# Shaping a nanobody against a DUF982 protein

The target is a DUF982 domain-containing protein from the Rhizobium/Agrobacterium group.

Target sequence: MKRDTLRLFPAVTLVMEGAGEYRRIDSVQSATKTLLEHWPIEDGEEYLSAIKVCLDAMMGTVHPSAAREALIKAAAEAGVSVMQ

Starting nanobody, numbered sequentially along its chain: QVQLVESGGGLVQPGGSLRLSCAASGFTFLKFEVEILGWFRQAPGQGLEAVAAIFLKIGFLYYADSVKGRFTISRDNSKNTLYLQMNSLRAEDTAVYYCAAMAFSKTDDPDMPAFWGQGTLVTVSS

The predicted pose of the binder on its target:
Amino acid sequence: MKRDTLRLFPAVTLVMEGAGEYRRIDSVQSATKTLLEHWPIEDGEEYLSAIKVCLDAMMGTVHPSAAREALIKAAAEAGVSVMQ
Amino acid sequence: QVQLVESGGGLVQPGGSLRLSCAASGFTFLKFEVEILGWFRQAPGQGLEAVAAIFLKIGFLYYADSVKGRFTISRDNSKNTLYLQMNSLRAEDTAVYYCAAMAFSKTDDPDMPAFWGQGTLVTVSS
Repeated sequence: MKRDTLRLFPAVTLVMEGAGEYRRIDSVQSATKTLLEHWPIEDGEEYLSAIKVCLDAMMGTVHPSAAREALIKAAAEAGVSVMQ
Repeated sequence: QVQLVESGGGLVQPGGSLRLSCAASGFTFLKFEVEILGWFRQAPGQGLEAVAAIFLKIGFLYYADSVKGRFTISRDNSKNTLYLQMNSLRAEDTAVYYCAAMAFSKTDDPDMPAFWGQGTLVTVSS
């Protein structure tokens, strides 16, 4: 059974330094995938908080904008640049 | 055919314990590239809430604040089974509990499914 699959938020573009590429992220699902599959650290305080917030946002218990803000904080922690 | 089947629910008094099981068939959690294994619940008239989850790649265990210290998530790979040990149960824990396995594609494909069980009812009542 699928719950609401569209958890959109205003896009954030991340510069993934180790890979020489950037990623445009505009959903809770894509934020979660990026944090789990493409993140440069695995044990930062903001990283772990972002994973928790993203799971809650996928369930609908927090607004998708909370996942966006948590992703930005995790990016700052990890030295991942956010394009404006 | 991919299935998740929950068991172990029932009626229990406040302060009691239950152990939920979720058996997977038609796939294994490791072979299907599952990234999140978890327990989710829905109380009557409420939305879904994440209760506890395992983020498999990094080994991180998540618990909702409302269950920390009372619930323990675990798994047994040899039995392809996820567990939730629920201690010190409270009336507000009354809900249908679902297990789910979430696998995100290594591509940007948004169609990678979460597989859900049918749920098991837990009622905490004196």

All structures and binding effects described here are computed predictions; none is measured.

## CDR2 and the target's helices

The first mutant carries I58L in the binder's CDR2, where isoleucine rests against target E42 and Y47. Its predicted association with the target is strongly disfavored relative to the starting design. No reliable bound arrangement emerges, so there are no new contacts to inspect. Leucine is as large and nearly as hydrophobic as isoleucine but branches farther from the backbone, which suggests that shape matters here.

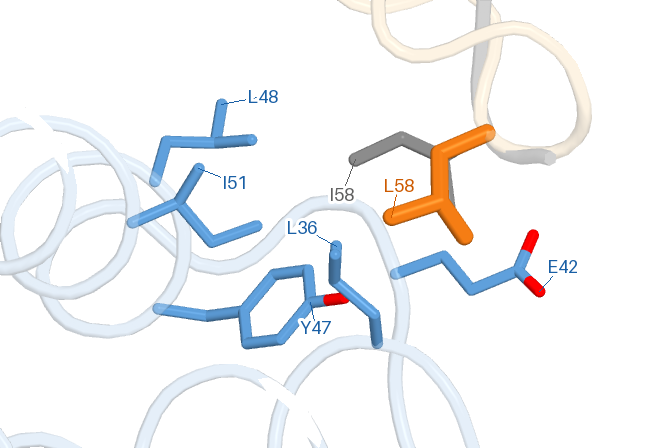
I58L laid onto the earlier pose near target E42 and Y47, with the old side chain gray, the new one orange and target residues blue. Throughout, dashed lines are the polar contacts of just the one model drawn; the discussion ignores those that don't recur across predictions.

The next mutant pairs K57Y with F60M, both in CDR2. Binder K57 only grazes target L36 and E37, while F60 lies against target L48. Binding is expected to decrease sharply, and the starting design stays. Y57 remains as peripheral as the lysine, M60 reaches target L48 and I51, and binder I58 loses target E42. A flexible methionine may support this loop less well than a ring, though the tyrosine could share the blame.

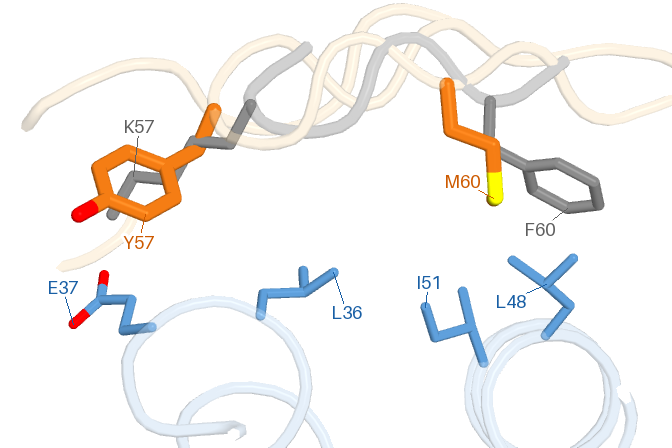
K57Y and F60M beside target L36, E37, L48 and I51.

## CDR1, CDR2 and CDR3 around the helical face

E35H in CDR1 comes with A114S in CDR3. Binder E35 sits against target E37, acid beside acid, and A114 just brushes target M1. The predicted direction for binding is upward, and both replacements are carried forward in the best design so far. H35 contacts target L36 and hydrogen-bonds to E37, while S114 pairs backbone to backbone with target K2. Binder D111 also gains a salt bridge to target R3. Trading repulsion for a hydrogen bond plausibly helps, although binder E33 now approaches the same acid, and the gain could equally come from CDR3.

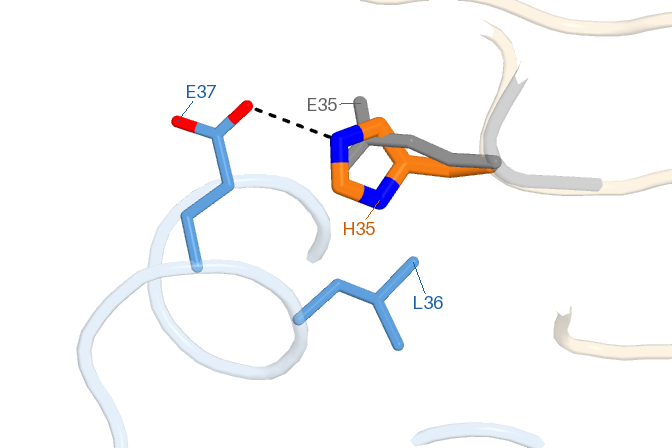
E35H beside target L36 and E37.

F60M is next combined with P110W in CDR3. Binder F60 now covers target L48, I51 and K52, and P110 skims target L6, Q29 and S30. This mutant is predicted to bind far less avidly than the best design so far. M60 gives up target K52, and although W110 reaches target R3 and L6, binder D111 loses its salt bridge and T107 its backbone hydrogen bond to target K33. Both mutants containing F60M fare badly, which casts suspicion on methionine without isolating it.

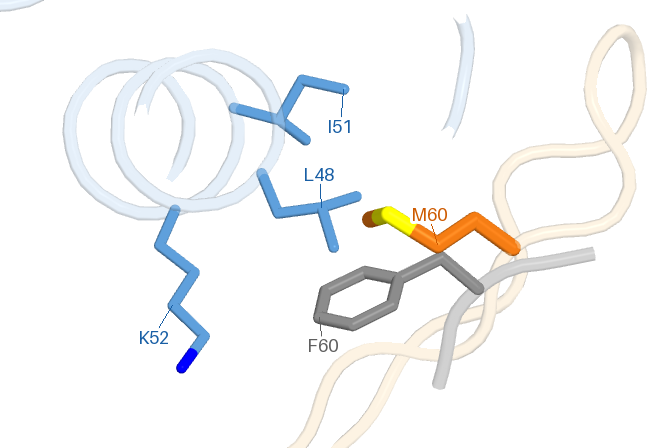
F60M against target L48, I51 and K52.

I58H, Y62W and S114Q change CDR2 and CDR3 together. Binder I58 touches target E42 and Y47, Y62 touches target K52 and L55 and hydrogen-bonds to D56, and S114 holds the backbone of target K2. Predicted binding worsens greatly. H58 finds the backbone of target L36 but leaves Y47, W62 keeps only target K52, and Q114 makes only glancing contacts. Tryptophan lacks tyrosine's hydroxyl, which probably explains the missing bond to target D56, but any of these losses could contribute.

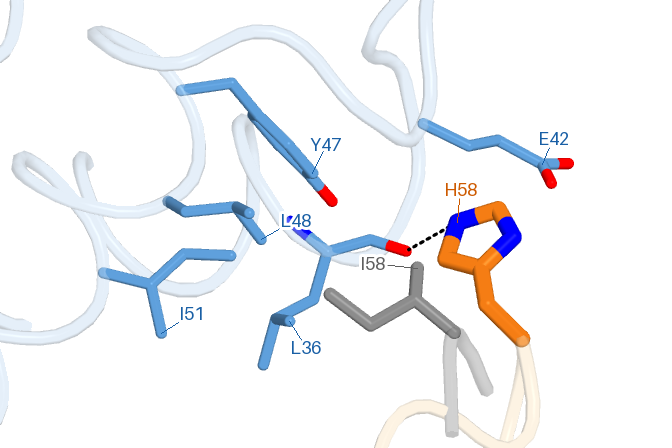
I58H among target L36, E42 and Y47.

Another mutant combines H35N and I36F in CDR1 with P110N. Binder H35 touches target L36 and E37, I36 touches target L36, and P110 lies loosely by target L6, Q29 and S30. Together the replacements yield a much looser binder in the model. N35 keeps the hydrogen bond to target E37 without the ring's packing, F36 turns to target L55, and N110 touches target L6 and bonds to S27. Binder F55 and M102 both lose target L55, so the bulky F36 may be displacing them.

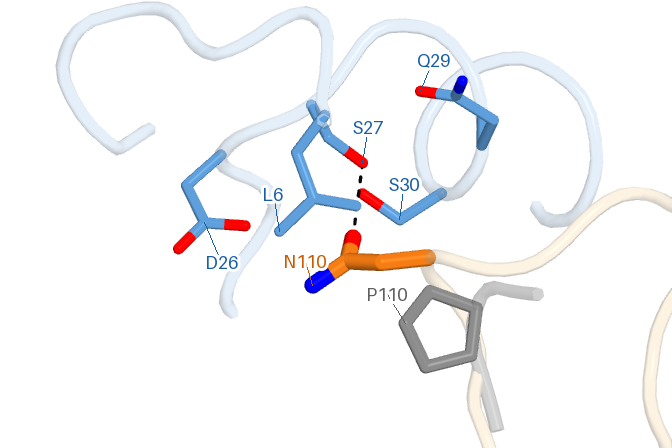
P110N near target L6, S27, Q29 and S30.

I36L and K57F replace the binder isoleucine that touches target L36 and a lysine that now hydrogen-bonds to the backbone of target E37. Computed association is heavily disfavored relative to the best design so far. The new leucine scarcely reaches target L55, F57 finds no lasting partner, and several CDR3 contacts disappear. A phenylalanine side chain cannot donate a hydrogen bond, which may be part of the cost.

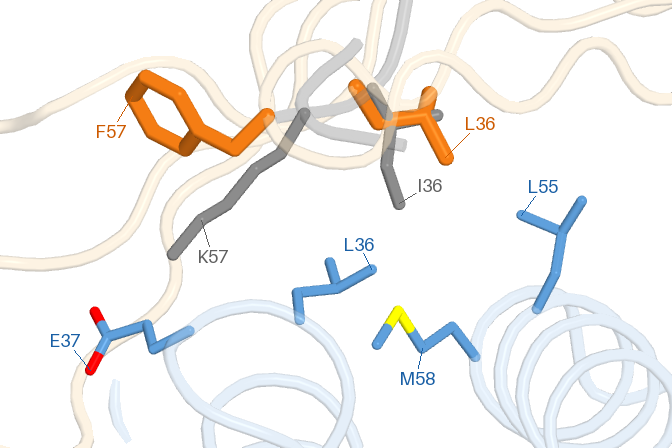
I36L and K57F with target L36, E37, L55 and M58.

I58F and S114I revisit the binder's contact with target E42 and Y47 and its backbone pairing with target K2. Binding is expected to fall far below that of the best design so far. F58 keeps both partners, I114 rests on target D4 without the backbone bond, and binder framework residues F40 and A50 lose target L55. The larger side chains may shift the nanobody away from this hydrophobic patch, so a preserved local contact is no guarantee of a preserved interface.

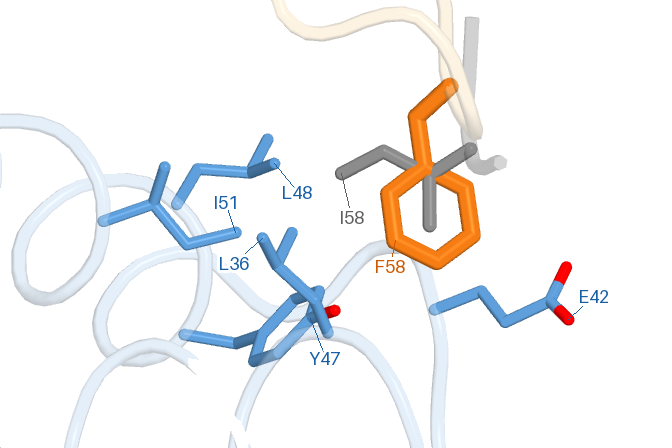
I58F beside target E42, Y47 and L48.

I58D is paired with F104S in CDR3. Binder I58 lies on target E42 and Y47, and F104 on target T32 and K33. Predicted binding moves steeply downward. The model settles on no dependable complex, so contacts cannot explain the result. Chemically, aspartate would put a negative charge beside target E42, and serine would remove a broad packing surface.

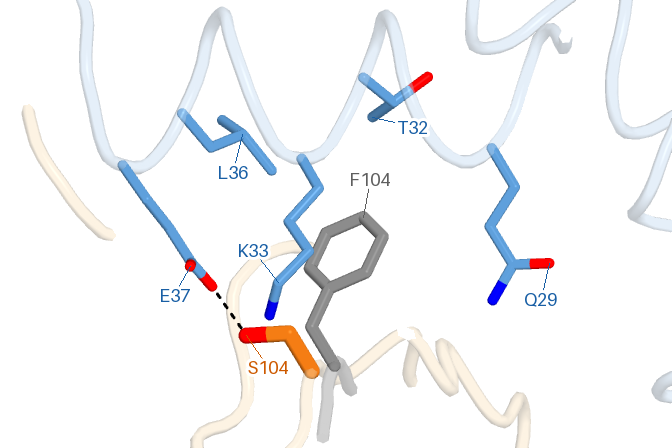
F104S near target Q29, T32 and K33.

I36P, F60S and F115Y alter one residue in each CDR. Binder I36 touches target L36, F60 spans target L48, I51 and K52, and F115 touches target M1. By prediction, this mutant should bind much less avidly than the best design so far. Again there is no trustworthy pose to read. Proline may distort the backbone, and serine cannot cover the surface that a phenyl ring does, but the effects cannot be separated.

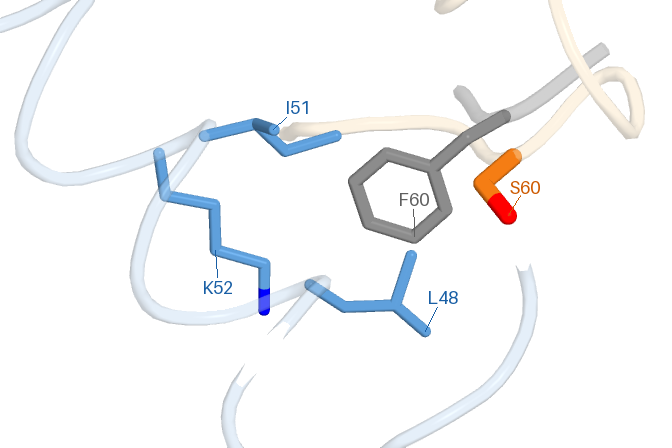
F60S laid onto the earlier pose beside target L48, I51 and K52.

## CDR3 and the target's N-terminal segment

P113Y alone replaces a CDR3 proline that rests on target M1. Predicted binding improves, and the replacement joins the best design so far. Y113 keeps target M1 and adds R3, while binder M112 gains packing on target D4 and D109 a backbone hydrogen bond to target K33. Binder W116 loses target K2. The credit here belongs to a single replacement: the ring probably offers a surface for the long arginine side chain, and removing proline may let the loop settle closer.

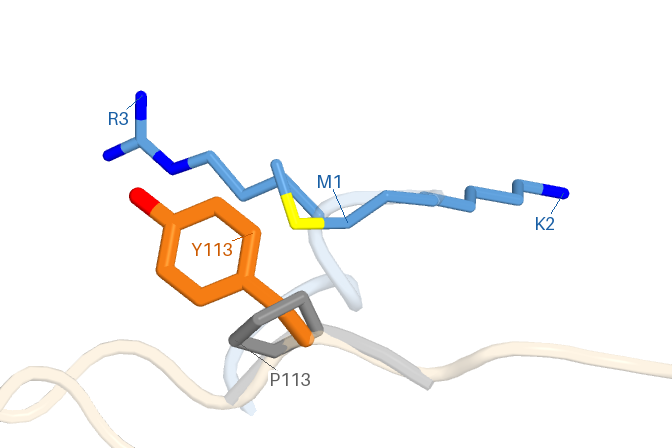
P113Y against target M1, K2 and R3.

M112R and S114W flank that tyrosine. Binder M112 pairs with the backbone of target D4 and touches D4, Q29 and M58; S114 pairs with the backbone of target K2 and hydrogen-bonds to D4. These replacements are predicted to yield a looser binder. R112 keeps only target Q29 and M58, and W114 swings onto target L55, M58 and M59. Both backbone pairings vanish, as do the bonds from binder S105 and T107 to target K33. The added hydrophobic contact apparently cannot repay the loop's lost hydrogen bonds.

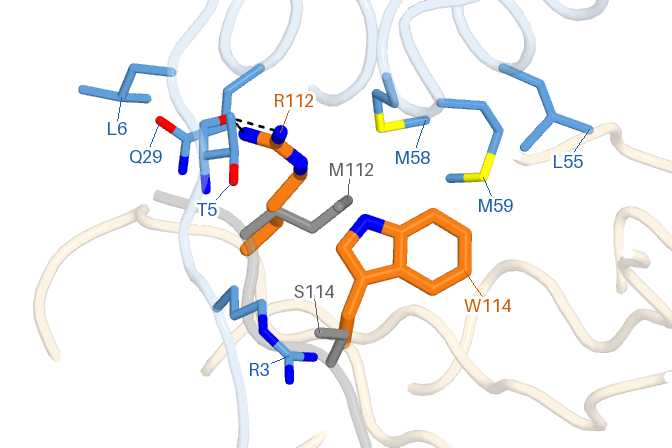
M112R and S114W among target R3, Q29, L55, M58 and M59.

F29S in CDR1 accompanies D109S and F115E in CDR3. Binder F29 has no persistent target contact, D109 makes a backbone hydrogen bond to target K33, and F115 touches target M1. Modelled association is favored over the best design so far, and all three are carried forward. Their contacts are essentially unchanged, while binder A103 gains target M1 and F60 loses target I51. These small shifts do not explain the gain.

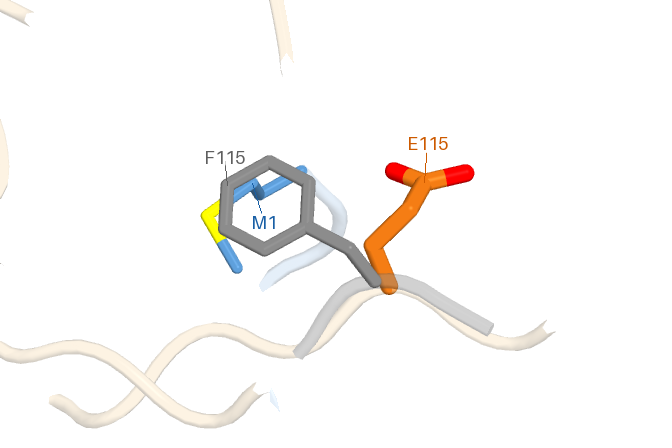
F115E beside target M1.

## Position 113 and the surrounding loops

K57I, F104L and Y113W come next. Binder K57 grazes target L36 and E37, F104 lies across target Q29, T32 and K33, and Y113 now covers target K2 and R3. Binding is expected to decrease greatly. I57 stays marginal and W113 spans target M1, K2 and R3, but L104 retains only target K33. Binder F55 and M102 also lose target L55 and M59, respectively. Leucine's smaller footprint is a plausible cause, though it is not tested alone.

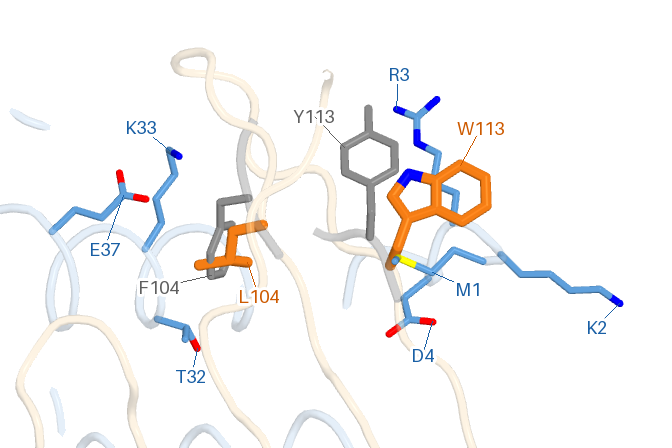
Y113W and F104L with target M1, K2, R3, T32 and K33.

P110D, D111E and Y113P all fall within CDR3. Binder P110 rests on target S30, D111 forms the salt bridge to target R3, and Y113 touches target K2 and R3. The predicted trend in binding is downward. D110 hydrogen-bonds to target S30 but approaches the like-charged D26, and neither E111 nor P113 holds a stable contact. Binder M112 also loses its backbone pairing. The result fits the earlier advantage of tyrosine over proline, and suggests that keeping a charge does not ensure keeping a salt bridge.

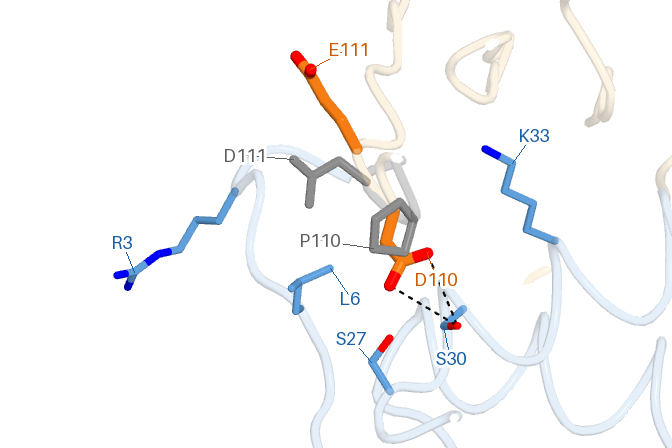
P110D and D111E near target R3, L6 and S30.

I36V, Y62R and Y113I span the three CDRs. Binder I36 now only skims the target, Y62 touches target K52 and L55 and bonds to D56, and Y113 lies on target K2 and R3. Computed binding worsens. V36 makes no consistent contact, and R62 forms a salt bridge to target D56 but leaves L55. I113 touches target M1, K2 and R3, yet neighboring binder S114 loses its backbone bond. The new charge pair seems insufficient to offset the combined losses.

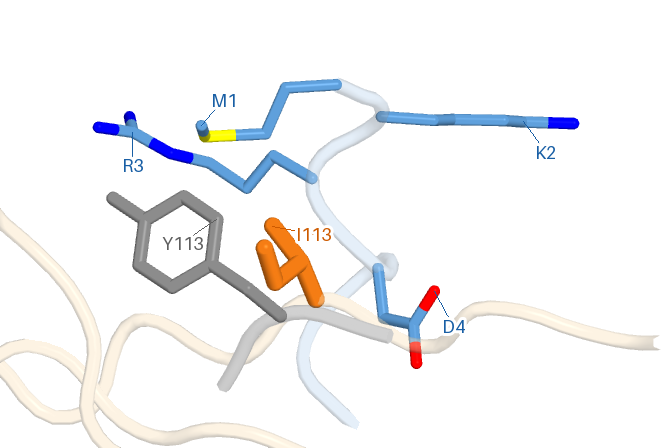
Y113I alongside target M1, K2, R3 and D4.

## The CDR3 backbone at target K33

T107D replaces a binder threonine whose backbone hydrogen-bonds to target K33. It yields a binder predicted to be about equivalent to the best design so far, and threonine is retained. D107 makes the same bond. A contact through the main chain probably depends little on the side chain, and the added charge finds no salt bridge.

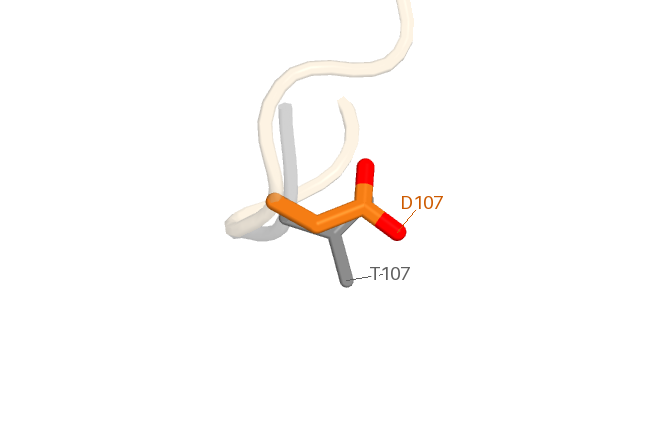
T107D, with no target residue close enough to be drawn.

S109D restores aspartate where the binder's serine also bonds to target K33 through its backbone. Predicted association is on par with the best design so far, so serine stays. D109 preserves the bond. This indifference suggests that the earlier gain from F29S, D109S and F115E owes little to position 109.

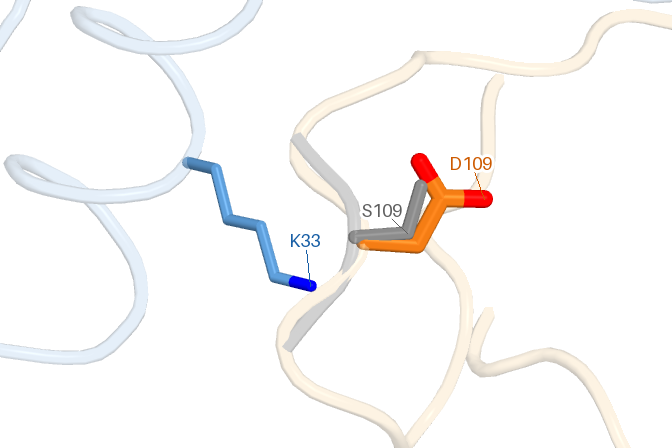
S109D beside target K33.

## The interface as a whole

The best design overall carries F29S, E35H, D109S, P113Y, A114S and F115E, and its predicted binding is far better than that of the start.

Final sequence: QVQLVESGGGLVQPGGSLRLSCAASGFTSLKFEVHILGWFRQAPGQGLEAVAAIFLKIGFLYYADSVKGRFTISRDNSKNTLYLQMNSLRAEDTAVYYCAAMAFSKTDSPDMYSEWGQGTLVTVSS

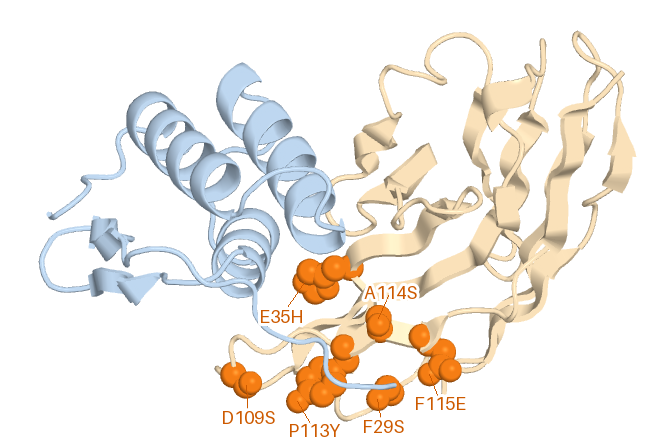
The final complex, with the target pale blue, the binder pale orange and side chains that differ from the start as orange spheres.

On the target's helices, the predictions favor closely fitted hydrophobic and aromatic side chains. Binder F40, A50, F55 and M102 cover the patch around target L55 and M59. Isoleucine suits binder position 58, where even leucine fares badly. Phenylalanines at 60 and 104 supply broad packing, and tyrosine at 62 adds a hydrogen bond to target D56. Beside target E37, the favored designs have histidine at 35 in place of an acid. Apart from position 58, these preferences rest on combined replacements or on contacts alone.

Along the target's N-terminal segment, the predictions favor a CDR3 that pairs backbone to backbone through M112 and S114, with D111 and Y113 engaging target R3. Tyrosine over proline at 113 is the one gain traced to a single replacement. Binder positions 107 and 109 hold target K33 through the main chain, and both tolerate aspartate.

The predictions argue against bulky residues at binder position 114, reshaping position 36 or 58, and giving up the rings at 60 and 104. They also caution against gaining a new side-chain contact at the expense of the backbone hydrogen bonds that hold CDR3 against the target.